User: My target is a UpxY family transcription antiterminator from Dysgonomonas: MRIPYNREMLFKNHLDTIDIENFIPMHYKYVEKKGQKIKVLVPVVNNLVFVKTSRAVLNKVKTEVELRFPVRYMMDRVRNEPMVVPENQMNNFLSVAKTYDDQLIYLDSSEVLLRRGDKVRITQGPLAGVVGEFLRIRGDRRVVVSVDGLMSVATAYISPYQLERLEEPRMYEQTILCETEV

My starting minibinder is: SSLLAAAGGKNNPNRSPWPASPDELERARRIIRRIKRLLKAASKSDKALRRMYREGIRLWKQFIADDQ

Where does it sit?

Advisor: Its two helices cover the target's Glu66 to Pro70 and reach Arg7 and Arg72, while a loop meets Arg72, Met75 and Arg77. All structures and binding outcomes here are predicted, not measured.

User: What does K10A+M52Q do?

Advisor: Binder Lys10 grazes target Arg7 and Asn47, and Met52 rests on target Arg68. Predicted affinity is essentially unchanged. Both replacements keep those contacts, suggesting neither original side chain is essential. The starting design remains the template, the best design so far, from which each mutant is made.

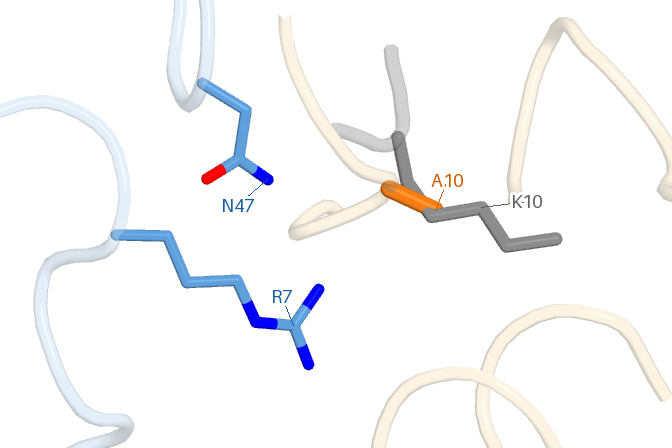
K10A beside target Arg7 and Asn47, with the old side chain gray, the new orange and target residues blue. These views use one predicted model apiece and draw its polar contacts as dashes; the text counts only contacts that most of the models share.

User: And L3W+W18F+R27H?

Advisor: Binder Leu3 skims target Val51 to Thr53, Trp18 contacts target Arg72, Met75 and Arg77, and Arg27 forms a salt bridge with target Glu66. The modelled interface improves, making this the template. Trp3 lies against target Phe50, Met90 and Leu94, and its strand gains backbone hydrogen bonds to target Thr53 and Val85. Phe18 meets target Met74, while His27 loses the bridge. The large indole may anchor the strand on hydrophobic surface, though no replacement is tested alone.

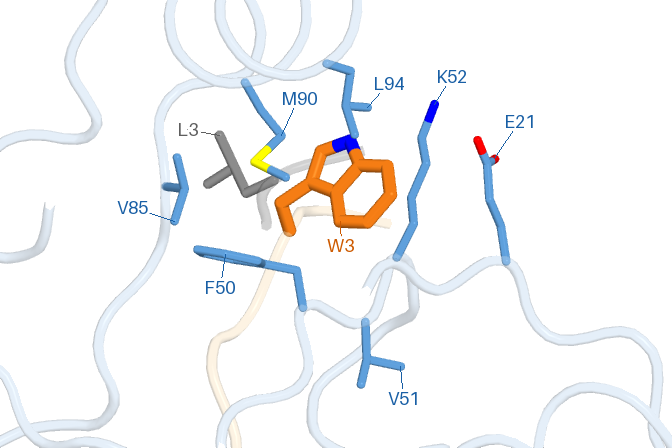
L3W among target Phe50, Met90 and Leu94, with the old binder overlaid on the new pose.

User: How about A6R+R15E+A20R?

Advisor: Binder Ala6 pairs with target Val49's backbone, Arg15 touches target Val45 and Met74, and Ala20 grazes target Arg72. Predicted affinity decreases, so the template stays. Glu15 has no lasting contact, both new arginines approach target Arg7, and Arg20 also nears target Arg72. Charge repulsion plausibly contributes.

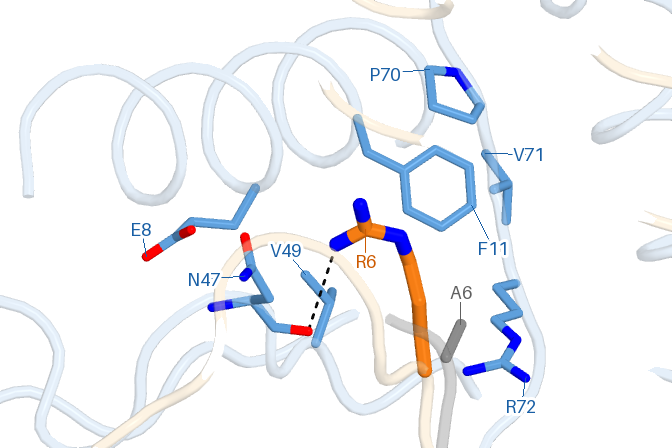
A6R near target Phe11, Asn47 and Val71.

User: What happens with A6S+L59G+F63Y?

Advisor: Besides Ala6's pairing, binder Leu59 covers target Arg7 and Phe69, and Phe63 covers target Pro70 and Arg72. The modelled interface deteriorates sharply, and the mutant is dropped. Ser6 adds a hydrogen bond and Tyr63 keeps its contacts, but Gly59 hardly reaches the target, and binder Glu24 loses its bridge to target Arg72. Glycine, which removes packing and destabilizes helices, is the likeliest cause.

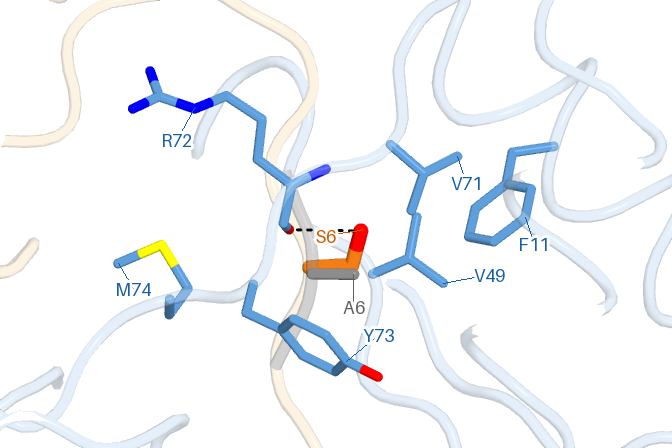
A6S beside target Val49 and Arg72.

User: And L4Y+A6V?

Advisor: Binder Leu4 touches target Thr53, Arg55, Leu58 and Val84, along the strand from Ala6. Predicted affinity holds steady, as does the template. Tyr4 reaches target Tyr73 and Pro82, and Val6 meets target Phe11, without evident benefit.

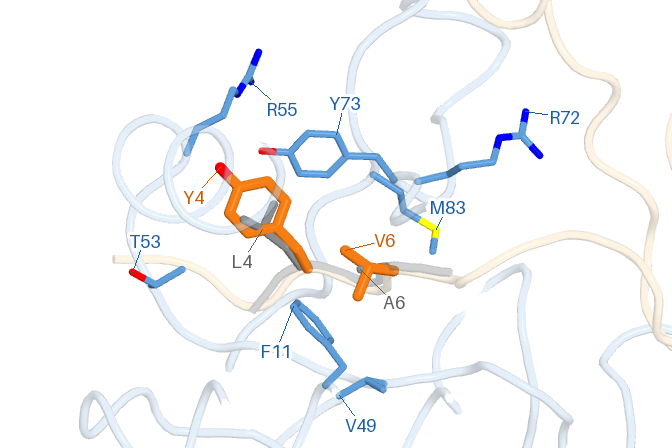
L4Y+A6V near target Phe11, Arg55 and Tyr73.

User: What about A6V+A7L?

Advisor: These binder alanines make backbone hydrogen bonds to target Val49 and Arg72, respectively. The modelled interface is comparable, so neither replacement is kept. Val6 adds target Phe11, and Leu7 adds target Leu48 and Met74. The preserved backbone pairing may matter more.

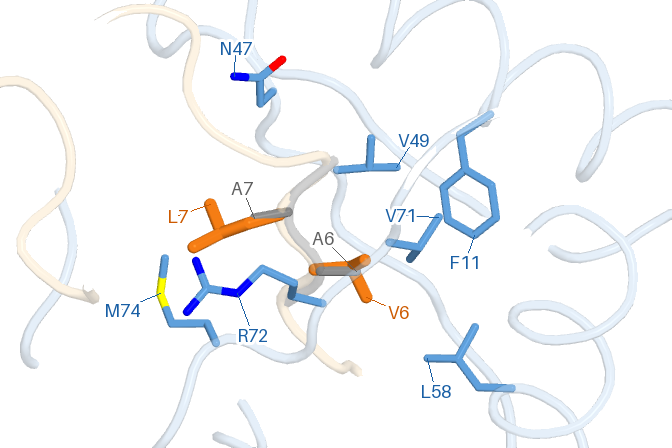
A6V+A7L among target Phe11, Val49 and Met74.

User: And A5F+A6V?

Advisor: Binder Ala5 touches target Phe50 and pairs with target Met74, next to Ala6's backbone bond. Predicted affinity stays level, and the template stands. Both new residues only skim the target, so the contacts don't explain this result.

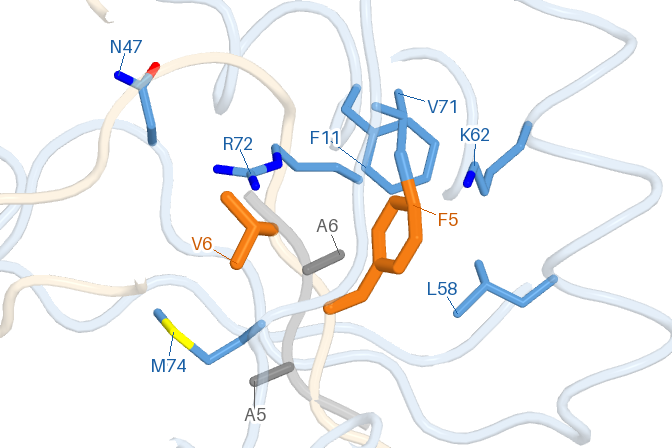
A5F+A6V near target Asn47, Val71 and Met74.

User: What does A6V do alone?

Advisor: Binder Ala6 holds target Val49 through its backbone. Predicted affinity scarcely moves, leaving the template in place. Valine keeps that bond and nestles against target Phe11, Val71 and Tyr73, so extra bulk seems tolerated but unrewarded.

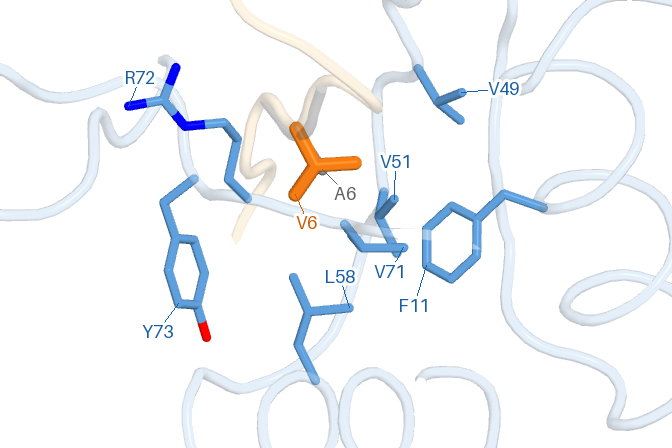
A6V among target Phe11, Val71 and Tyr73.

User: How does A5F+A7L fare?

Advisor: These binder alanines pair with target Met74 and Arg72. The modelled interface is about as good, and the template is retained. Phe5 reaches target Met83, Val85 and Leu150, and Leu7 meets target Leu48. Binder Arg34 and Trp60 lose contacts with target Glu66, perhaps offsetting the gains.

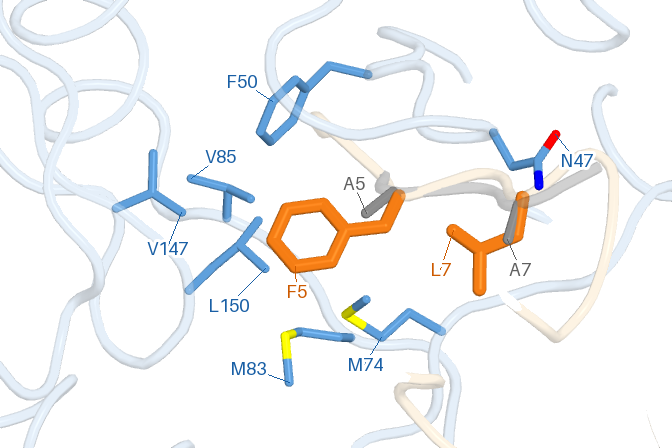
A5F+A7L near target Phe50, Met83 and Leu150.

User: And A6Y+P17E+F63V?

Advisor: Binder Ala6 and Pro17 hydrogen-bond to target Val49 and Arg77, respectively, while Phe63 covers target Pro70 and Arg72. Predicted affinity is similar, so nothing carries forward. Tyr6 adds a hydrogen bond to target Pro70, Glu17 only grazes target Arg77, and Val63 keeps both partners, suggesting a ring there is optional.

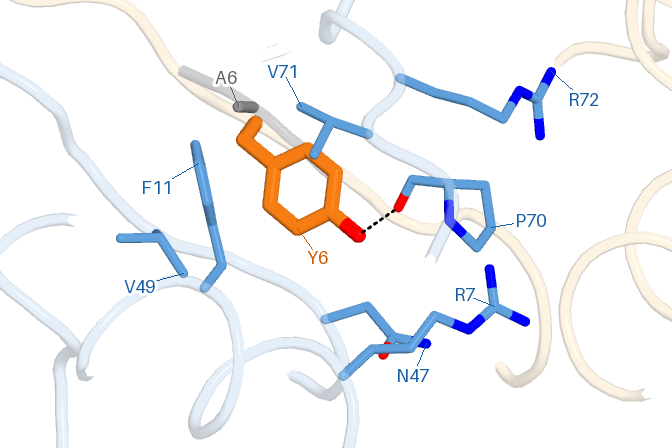
A6Y beside target Phe11, Val49 and Pro70.

User: What about L4Y+A7L?

Advisor: Binder Leu4 pairs with target Val51 and touches Thr53, Arg55, Leu58 and Val84 there; binder Ala7 pairs with target Arg72. Predicted affinity increases, and this mutant becomes the template. Both backbone bonds persist, Tyr4 gains target Pro82 and Met83, and Leu7 lies against target Leu48 and Arg72. Broader hydrophobic contact may seat the strand better. Neither replacement helps in its earlier combinations, so the gain may need both.

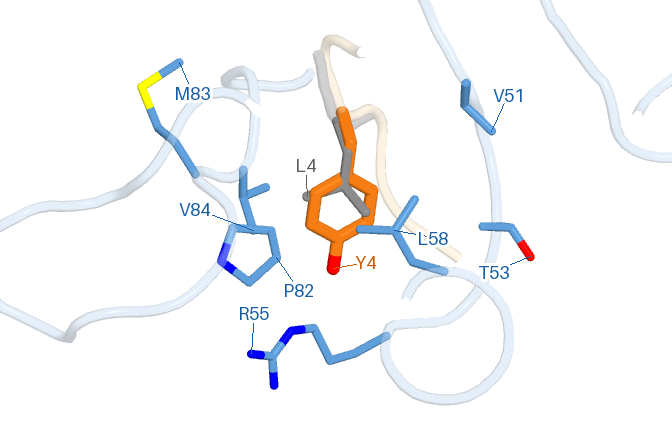
L4Y among target Leu58, Pro82 and Met83.

User: And A6K+F18I+L38P?

Advisor: Binder Ala6 now touches target Phe11 and Tyr73, Phe18 target Met74 and Leu150, and Leu38 target Leu67. The modelled interface fares much the same, and the template stays. Lys6 adds packing and a hydrogen bond to target Asn47, while Ile18 and Pro38 lose their packing. These effects may cancel, although proline usually disrupts helices.

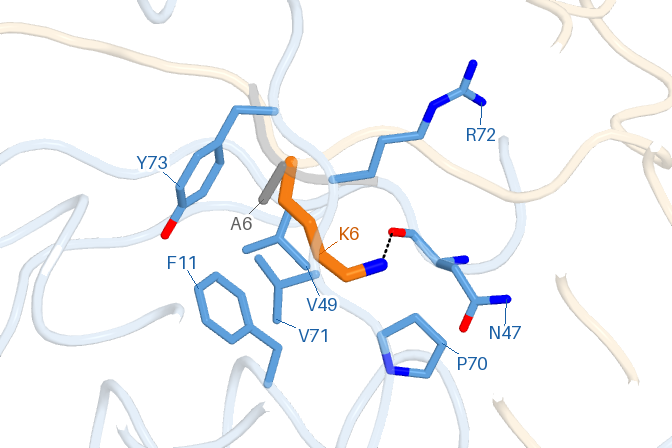
A6K near target Phe11, Asn47 and Tyr73.

User: What does A6Q+W60L do?

Advisor: Binder Ala6 sits against target Phe11 and Tyr73, while Trp60 covers target Phe69 and Pro70 and hydrogen-bonds to target Glu66's backbone. Predicted affinity decreases greatly, and the mutant is discarded. It cannot be placed reliably, so its contacts are unknown. Since binder position 6 accepts varied residues, losing the indole is the likelier cause.

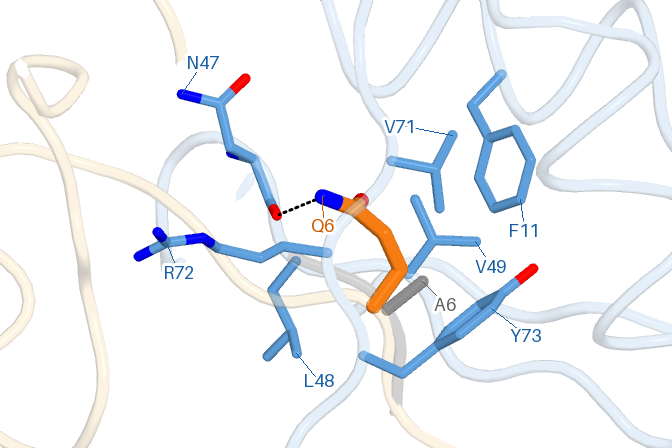
A6Q with target Phe11, Val49 and Tyr73.

User: And E24D?

Advisor: Binder Glu24 leans on target Arg72 and forms a salt bridge with it. The modelled interface improves, giving a new template. Asp24 keeps the bridge, binder Lys10 gains one with target Glu8, and binder Pro17 and Phe18 reach target Val45. The shorter acid may let the neighbouring loop settle closer.

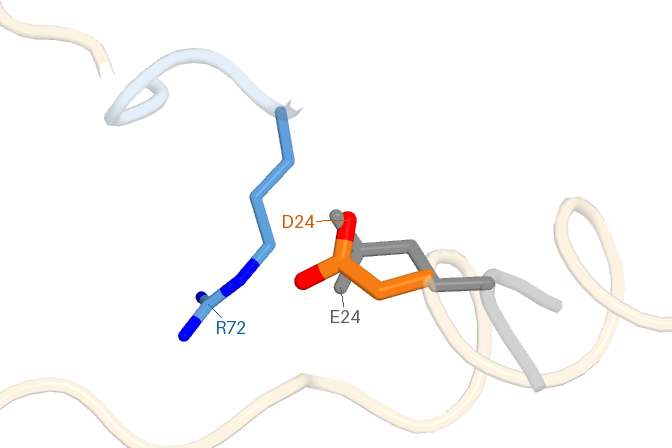
E24D beside target Arg72.

User: How about A20N+D24N?

Advisor: Binder Ala20 grazes target Arg72, Asp24's salt-bridge partner. Predicted affinity decreases, so the template stands. Asn20 makes no stable contact, Asn24 loses the bridge, and binder Leu7 shifts from target Leu48 toward Arg7 and Glu8. Losing the negative charge is probably the main cost.

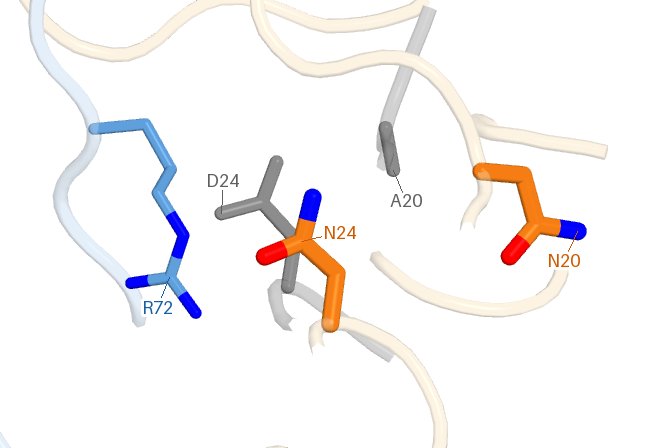
A20N+D24N near target Arg72, with the old binder overlaid on the new pose.

User: And P17A+L38F?

Advisor: Binder Pro17 touches target Val45, and Leu38 target Leu67. The modelled interface deteriorates severely, and neither replacement is kept. Phe38 retains its partner, but Ala17 moves to target Met74 and Met75, binder Leu7 leaves target Leu48, and binder Gly9 loses its bond to target Pro70. The loop may rearrange, though the tolerated mutant containing P17E argues against proline being essential.

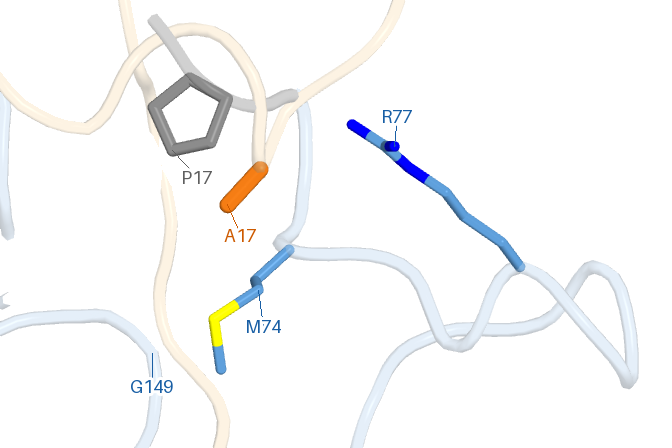
P17A near target Met74 and Arg77, with the old binder overlaid on the new pose.

User: What happens with A6G+L7G+I31V?

Advisor: Binder Ala6 touches target Phe11 and Tyr73, Leu7 target Leu48, Arg72 and Met74, and Ile31 target Glu66. Predicted affinity decreases, and the template stays. Val31 keeps its contact, while the glycines retain only backbone bonds. Lost packing and a floppier strand are likely reasons.

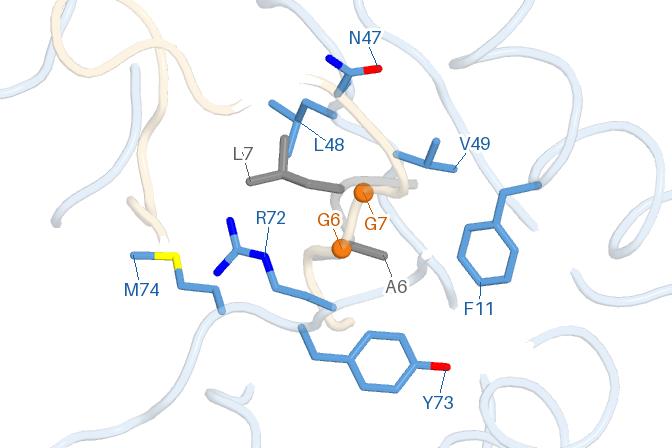
A6G+L7G among target Phe11, Leu48 and Tyr73.

User: Which design is best overall?

Advisor: The one carrying L3W+L4Y+A7L+W18F+E24D+R27H, whose confidently modelled interface is far better than the starting one: SSWYAALGGKNNPNRSPFPASPDDLEHARRIIRRIKRLLKAASKSDKALRRMYREGIRLWKQFIADDQ

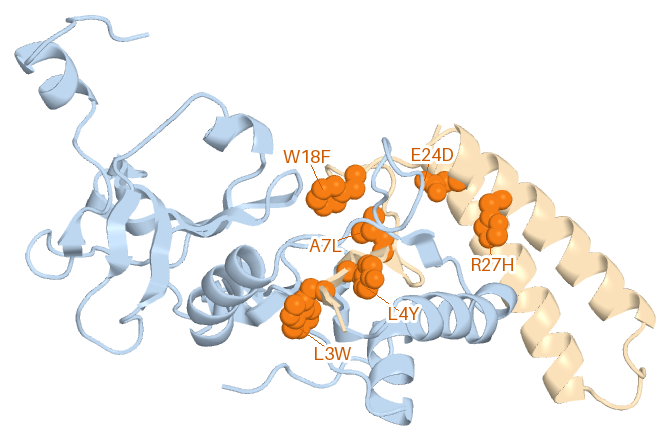
The final complex, with the target pale blue, the binder pale orange and changed side chains as orange spheres.

User: What does this target want from a binder?

Advisor: The predictions favor a strand, binder positions 2 to 8, hydrogen-bonded to the target's backbone and carrying large hydrophobic side chains: Trp3 against target Phe50, Met90 and Leu94, Tyr4 against target Pro82 to Val84, and Leu7 against target Leu48 and Met74. Alanine suffices at binder positions 5 and 6.

On the binder's helices, they favor an acid at 24, preferably aspartate, facing target Arg72, with Leu59 and Trp60 covering target Phe69 and Pro70.

Judging from combined replacements, they disfavor glycine at packing positions, arginines near target Arg7 and Arg72, a neutral residue at binder position 24, a smaller one at 60, and P17A together with L38F.